# Exploring antibody swaps against an IraD/Gp25-like domain

The target is an IraD/Gp25-like domain-containing protein: MNSGMNRTTGKSLTGIDHLRQSILDILSTRIGSRVMRRDYGSRVAELIDAPVNNAFAVALYAAVAEALDKWEPRFKLKKIDFKMVEAGKVSLSFEGIYLPSGKPITMEGLLIK

The starting antibody Fv, numbered sequentially along each chain: VH: EVQLLQSGAELVRPGALVKLSCKASGFTFTDYAMHWVKQRPEQGLEWFGWIFPEDGDTIYDPKFQGKASITADTSSNTAYLQLSSLTSEDTAVYYCAGNSRSTWGMDYWGQGTSVTVSS VL: DVLMTQTPLSLPVSLGDQASISCRSSQSLLLLGVIEKLEWYLQKPGQSPKLLIYKASNRASGVPDRFSGSGSGTDFTLKISRVEAEDLGVYYCFQDLDLPPTFGGGTKLEIK

Computed backbone of the complex, before any changes:
């Protein structure tokens, strides 16, 4: 029912497109950078700015999982893959469940810097 | 201060329909999911549904599909639970619960609404 | 559904005792190898449930440090180092890894 309720404003977002935008916003936002929501965001950007080490993947997965678990309740994250594009820039791919539909989905190529 | 204030006790007949409310204050209602939990007399807790108020998306435990209908009114910061075709098995306390900030888990709970189904 | 089995069902203690409550899940609750999706709640007599522990081992705000959570995968434990009268009630574990989220059957902590 309620997905797409903004059609009368000329703004049409599918649930998956809205979800992708939300996830990208959460992961790209440094914690403390939003005036009205100081705890909003993730530690991903600060992790990719630091030297990459052997524990990097575990730290990255934890940062993503904690941020999405906290800020995007419509998505149940199941799997993460990543690729360092260059220093300070990572490409993330996700597998998970879009909870309102119960359907598995994938998201690829989410660029975080 | 975060509060979830639930509507008052209901005494209803079998087969009837009841609509319970859960009014939120002290946080941005549209940012967080609202959960509904059932507790039968002298029994444990049972999660049965969830709503994301921003877009009205819902999830139900399959056992409650068709029994429970969860909605939200963002203009009044209120979630609603409608229970239909009531039987004695629906006699319970119904809680709403939510995450009122960026904390994990169901960290705020309403006081519960008692529903008694009596012939 | 993920079955959550709590033991014991009733745990009589004296004030000041250490208490230990077990929760077992029918499948692993470990997300991505890093996060245990296991929570503990306390429901005191006549009250709504209250969150005690999230992610298996993190205390929620305002929870005394005598409460500790541990475990991983399918086996989890809540410990109370020195039971006080305000700790009495029913303890529930809860998983939010798989749909539907499920509670354990509860463990009643009571004075013997």
């Amino acid at each position: 029912m309620n997905s797409g309720m903004n059609r009368t404003t000329g703004k049409s977002l599918t649930g998956i497109d809205h979800l992708r935008q939300s996830i990208l916003d959460i992961l790209s936002t440094r914690i403390g950078s939003r005036v009205m929501r100081r705890d909003y965001g993730s530690r991903v950007a600060e992790l990719i700015d630091a030297p990459v080490n052997n524990a990097f993947a575990v730290a990255l997965y934890a940062a993503v999982a904690e941020a999405l678990d906290k800020w995007e309740p419509r998505f149940k994250l199941k799997k993460i893959d990543f690729k360092m594009v260059e220093a300070g820039k990572v490409s993330l791919s996700f597998e998970g469940i879009y909870l309102p539909s119960g359907k598995p989905i994938t998201m690829e190529g989410l660029l975080i810097k | 201060e975060v509060q979830l204030l639930q509507s008052g006790a209901e005494l209803v007949r079998p087969g009837a329909l009841v609509k319970l409310s859960c009014k939120a204050s002290g946080f941005t209602f549209t940012d967080y999911a609202m959960h509904w939990v059932k507790q039968r007399p002298e029994q444990g807790l049972e999660w049965f549904g969830w709503i994301f108020p921003e877009d009205g998306d819902t999830i139900y435990d399959p056992k409650f599909q068709g029994k429970a209908s969860i909605t939200a009114d963002t203009s009044s910061n209120t979630a609603y639970l409608q229970l239909s075709s009531l039987t004695s098995e629906d006699t319970a306390v119904y809680y709403c619960a939510g995450n009122s900030r960026s904390t994990w888990g169901m960290d705020y709970w309403g006081q519960g609404t008692s529903v008694t189904v009596s012939s | 559904d993920v079955l959550m089995t709590q033991t014991p069902l009733s745990l009589p203690v004296s004030l000041g005792d250490q208490a230990s409550i077990s929760c077992r899940s029918s499948q692993s609750l470990l997300l991505l190898g890093v996060i245990e999706k296991l929570e503990w709640y306390l429901q005191k007599p006549g009250q709504s449930p209250k969150l005690l522990i999230y992610k298996a081992s993190n205390r929620a705000s305002g929870v005394p440090d005598r409460f500790s959570g541990s475990g991983s995968g399918t086996d989890f434990t809540l410990k109370i180092s020195r039971v006080e009268a305000e700790d009495l009630g029913v303890y529930y574990c809860f998983q939010d890894l798989d749909l539907p989220p499920t509670f354990g059957g509860g463990t009643k902590l009571e004075i013997k």

All structures here are computer models, and the outcomes drawn from them are predictions rather than measurements.

## 1. Light L32F/L97I

Light L32F/L97I scores about level with the starting design, which stays the parent. In CDR-L1, the phenylalanine keeps leucine's packing along target L77 through I80 and adds A65. In CDR-L3, light I97 takes over a backbone hydrogen bond to target K76 from light D96.

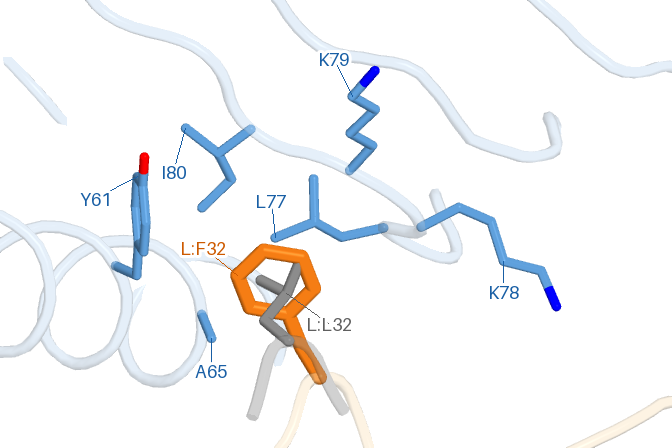
Light L32F beside target A65 and L77 through I80, with the old side chain gray, the new one orange and target residues blue. Throughout, dashed lines are the polar contacts of just the one model drawn; some don't hold up in repeat predictions, and the text doesn't count them.

## 2. Light K37H

Light K37H scores far below the parent. This CDR-L1 lysine forms a salt bridge with D69 on a target helix, and the candidate has no reliable modeled pose. Histidine, shorter and mostly uncharged, probably cannot maintain that pairing.

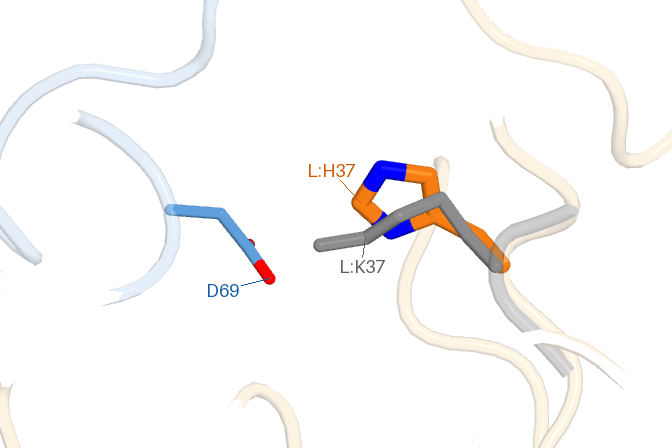
Light K37H near target D69, overlaid on the parent's pose.

## 3. Light L31Q/L32P

Light L31Q/L32P is expected to hurt badly. In the parent, light L31 grazes target A65 and L77, while light L32 lies along L77 through I80. The candidate's placement is uncertain. Proline may distort CDR-L1, but its effect cannot be separated from glutamine's.

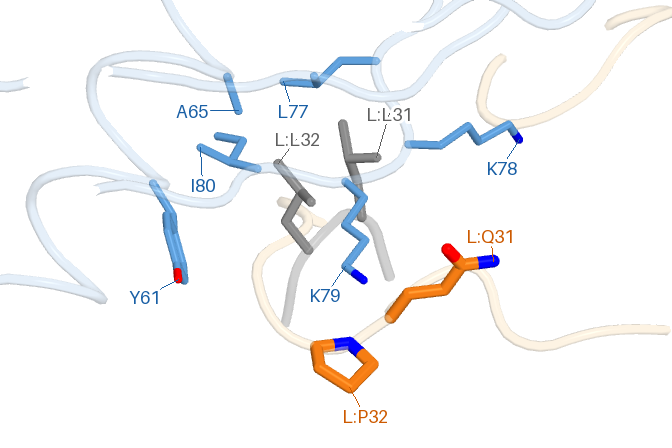
Light L31Q/L32P on the parent's pose, near target Y61, A65 and L77 through I80.

## 4. Heavy A33S with light L97D

Heavy A33S with light L97D is computed to be favorable and becomes the parent. The CDR-H1 serine gives up alanine's packing on target P73. Light D97 makes a backbone hydrogen bond to target K76, replacing the one from light D96, and heavy D57 gains a salt bridge with target R74.

Both bonds also appear in candidate 1, so they do not explain the gain by themselves. Negative charge near the lysine may help, though neither swap is tested alone.

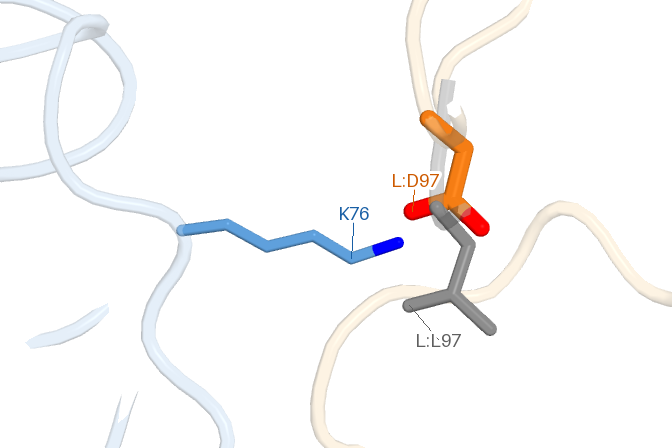
Light L97D beside target K76.

## 5. Heavy D55Q

Heavy D55Q scores above the parent and is carried forward. This CDR-H2 position loses its salt bridge to target R74, but glutamine packs against R74, H18 and N2, with backbone hydrogen bonds to N2 and S3. Heavy R101 also gains a hydrogen bond to the backbone of target W71. With heavy D57 already pairing with the arginine, a longer, neutral side chain may be more useful than another acid.

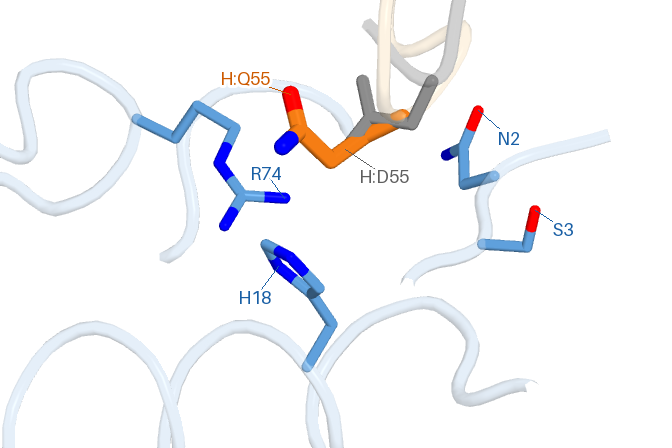
Heavy D55Q among target N2, S3, H18 and R74.

## 6. Light L32N/D98E

Light L32N/D98E is computed to be unfavorable, so the parent stands. Asparagine keeps packing on target L77 and hydrogen-bonds to its backbone, but loses K78. In CDR-L3, where aspartate only brushes target K76, glutamate forms a salt bridge with K78. Light V34 loses its packing on target E66. The contacts do not clearly explain the decline.

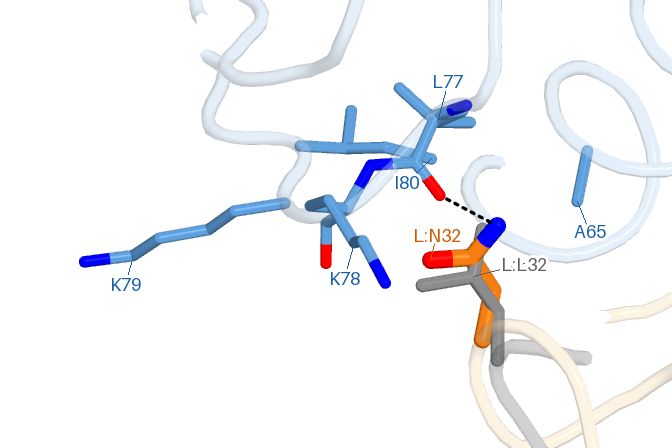
Light L32N near target A65 and L77 through I80.

## 7. Heavy S102G with light L32N

Heavy S102G with light L32N is expected to help, and this candidate becomes the parent. Light N32 again hydrogen-bonds to the backbone of target L77, now packing on A65 as well as L77. An amide is well suited to the exposed backbone of a strand.

In CDR-H3, glycine, like serine, only skims target D39, K70 and W71, so any benefit may come from loop flexibility. Since light L32N appears in both a decline and a gain, the credit belongs to the pair.

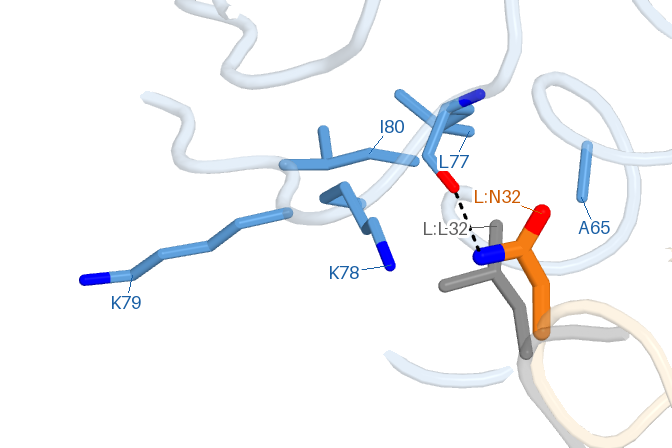
Light L32N alongside target A65 and L77 through I80.

## 8. Light D98G

With light D98G, the candidate scores well below the parent. By now light D98 forms a salt bridge with target K76, which glycine cannot supply. The antibody shifts, and heavy W50 slides from target P73 to L99. The charge pair likely helps hold the Fv in position.

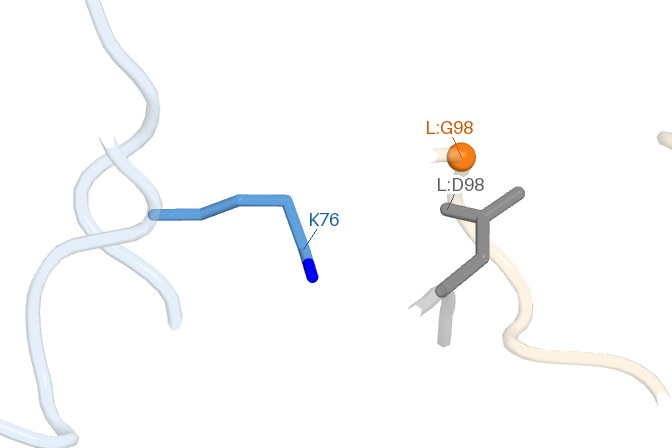
Light D98G beside target K76.

## 9. Heavy R101S

Heavy R101S is computed to be strongly unfavorable. This CDR-H3 arginine packs on target W71, hydrogen-bonds to its backbone and makes a backbone hydrogen bond with R37. Serine hardly reaches either residue. The pose moves and heavy D57 loses its bond to target Y98, suggesting that the long side chain anchors more than its own loop.

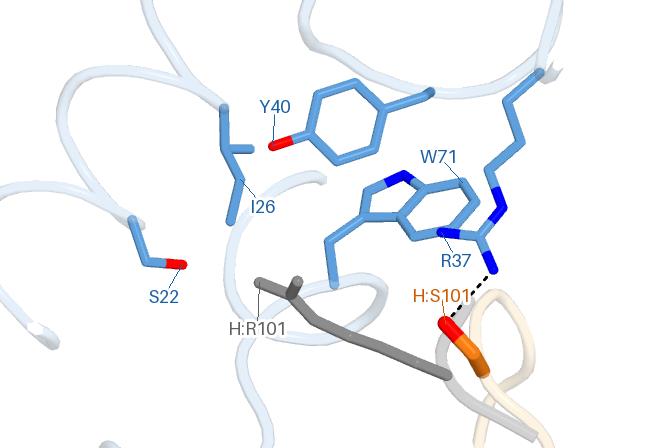
Heavy R101S with target S22, I26, R37, Y40 and W71.

## 10. Heavy T58I/G102D

Heavy T58I/G102D is expected to hurt considerably. Position 58 in CDR-H2 remains at the fringe of target P100, and heavy D102 finds no lasting contact. Hydrogen bonds from heavy R101 to target W71 and from heavy W104 to target D69 disappear. Aspartate may disturb CDR-H3 or be repelled by target D39, though the isoleucine could contribute too.

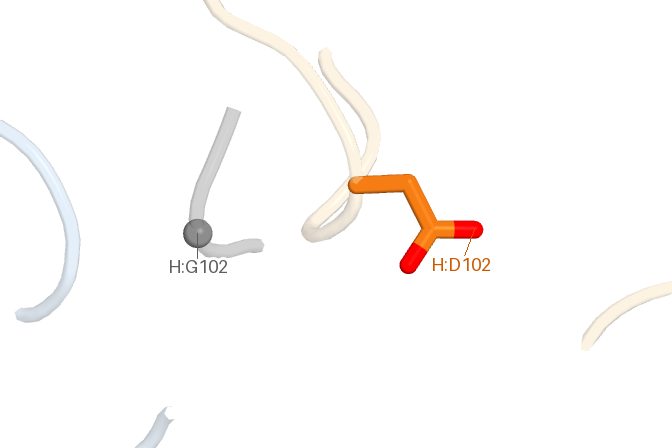
Heavy G102D, with the parent overlaid on the candidate's pose and no target residue close enough to draw.

## 11. Heavy D31Y/D57I

Heavy D31Y/D57I scores far below the parent. The CDR-H1 tyrosine adds packing on target R37 and W71, where aspartate now only grazes R37. Isoleucine, however, forfeits heavy D57's salt bridge with target R74, hydrogen bond to Y98 and packing on P100, and the pose changes. Losing that polar network is a plausible cause, but the tyrosine's bulk may also matter.

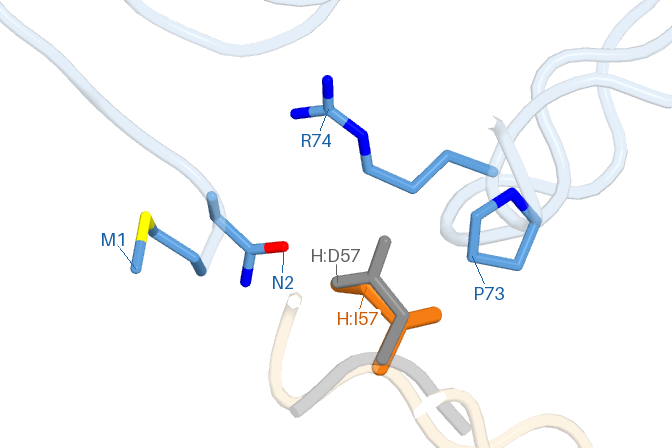
Heavy D57I near target M1, N2, P73 and R74, with the parent overlaid on the candidate's pose.

## 12. Heavy D31S/W50A

The pair heavy D31S/W50A is computed to be highly unfavorable. Neither new residue holds a contact, the Fv moves, and heavy D57 parts from target R74. Heavy D31 contributes little contact in the parent, whereas W50 in CDR-H2 rests on target P73. That makes the missing ring the likelier culprit, although no single swap confirms it.

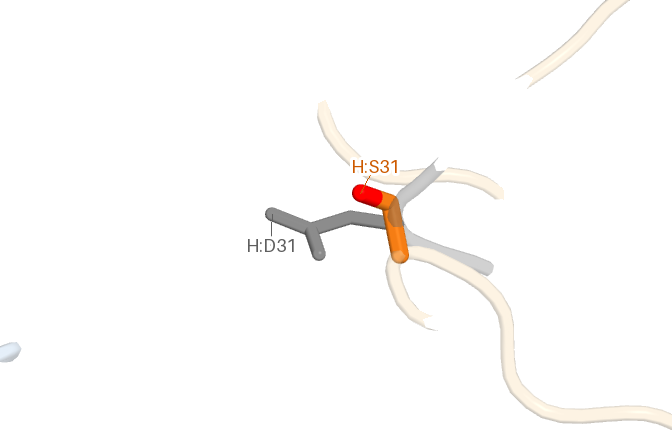
Heavy D31S, with the parent laid onto the candidate's pose and no target residue within drawing range.

## 13. Heavy F52P

Heavy F52P is expected to do substantial harm. The phenylalanine covers target P73 and R74, both good partners for an aromatic face, while proline keeps neither. The pose shifts and heavy D57 again loses target R74. Lost packing and a constrained CDR-H2 backbone could both be responsible.

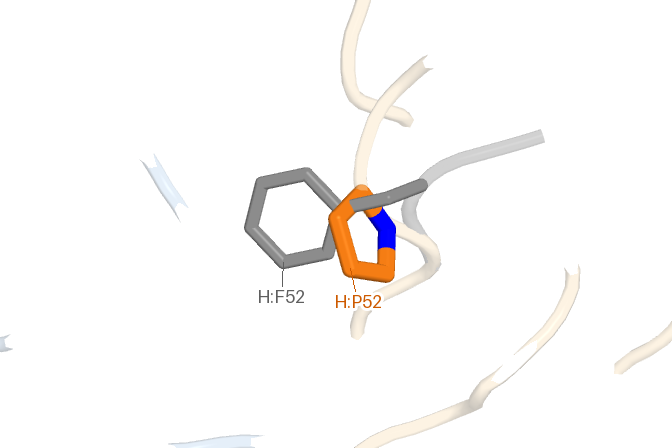
Heavy F52P, with the parent superposed on the candidate's pose and no target residue near enough to show.

## 14. Light D98E

Light D98E scores about the same as the parent and is not kept. Glutamate preserves the salt bridge to target K76. Set against the glycine result, this suggests that charge matters more than length here, though candidate 6 shows that glutamate can pair differently in another background.

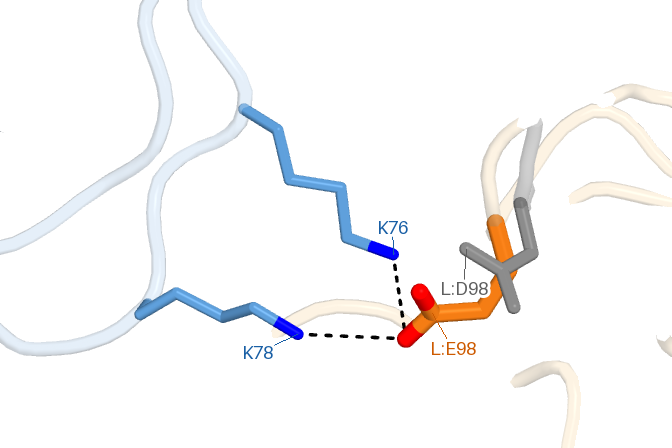
Light D98E with target K76 and K78.

## 15. Heavy I59V

Heavy I59V scores below the parent. Both side chains pack on target L99 and P100 from CDR-H2, so the contacts alone do not explain the drop. Valine, one carbon smaller, may fill this hydrophobic patch less completely.

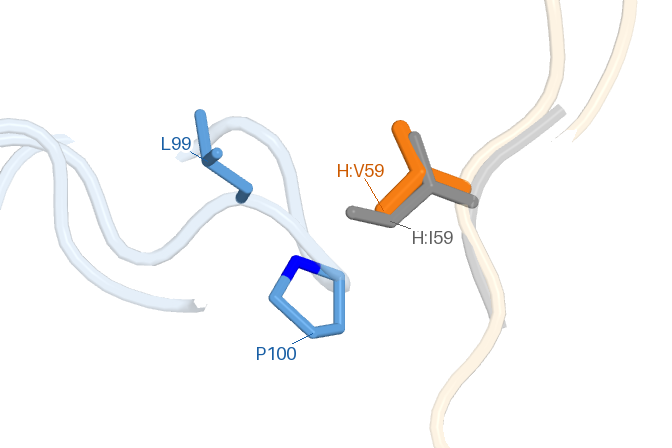
Heavy I59V against target L99 and P100.

## What this target wants

The best design is candidate 7, carrying heavy A33S/D55Q/S102G and light L32N/L97D. It scores far above the start and has a confidently modeled interface.

Its sequence: VH: EVQLLQSGAELVRPGALVKLSCKASGFTFTDYSMHWVKQRPEQGLEWFGWIFPEQGDTIYDPKFQGKASITADTSSNTAYLQLSSLTSEDTAVYYCAGNSRGTWGMDYWGQGTSVTVSS VL: DVLMTQTPLSLPVSLGDQASISCRSSQSLLLNGVIEKLEWYLQKPGQSPKLLIYKASNRASGVPDRFSGSGSGTDFTLKISRVEAEDLGVYYCFQDDDLPPTFGGGTKLEIK

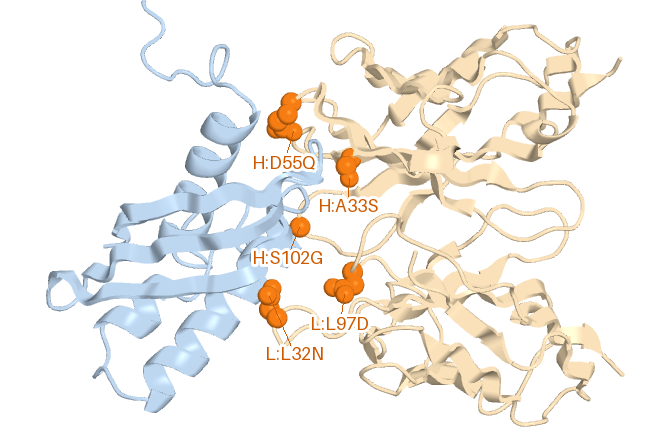
The final complex, with the target pale blue, the antibody pale orange and side chains changed from the start as orange spheres.

Around target P73 and R74, the predictions favor aromatic rings at heavy 50 and 52, glutamine over aspartate at heavy 55, and an acid at heavy 57. Target L99 and P100 prefer isoleucine to valine at heavy 59. In CDR-H3, heavy R101 engages target W71, and heavy W104 meets D69 and K70.

On the light chain, they favor lysine at 37 opposite target D69 and either acid at 98 opposite K76. Light N32 and D97 hydrogen-bond to the target strand, but they, like heavy S33 and G102, are supported only as parts of pairs.

The models argue against breaking these salt bridges, shortening heavy R101 or putting proline at heavy 52. Light P32, heavy A50, heavy I57 and heavy D102 also deserve caution, although each is tested only alongside another swap.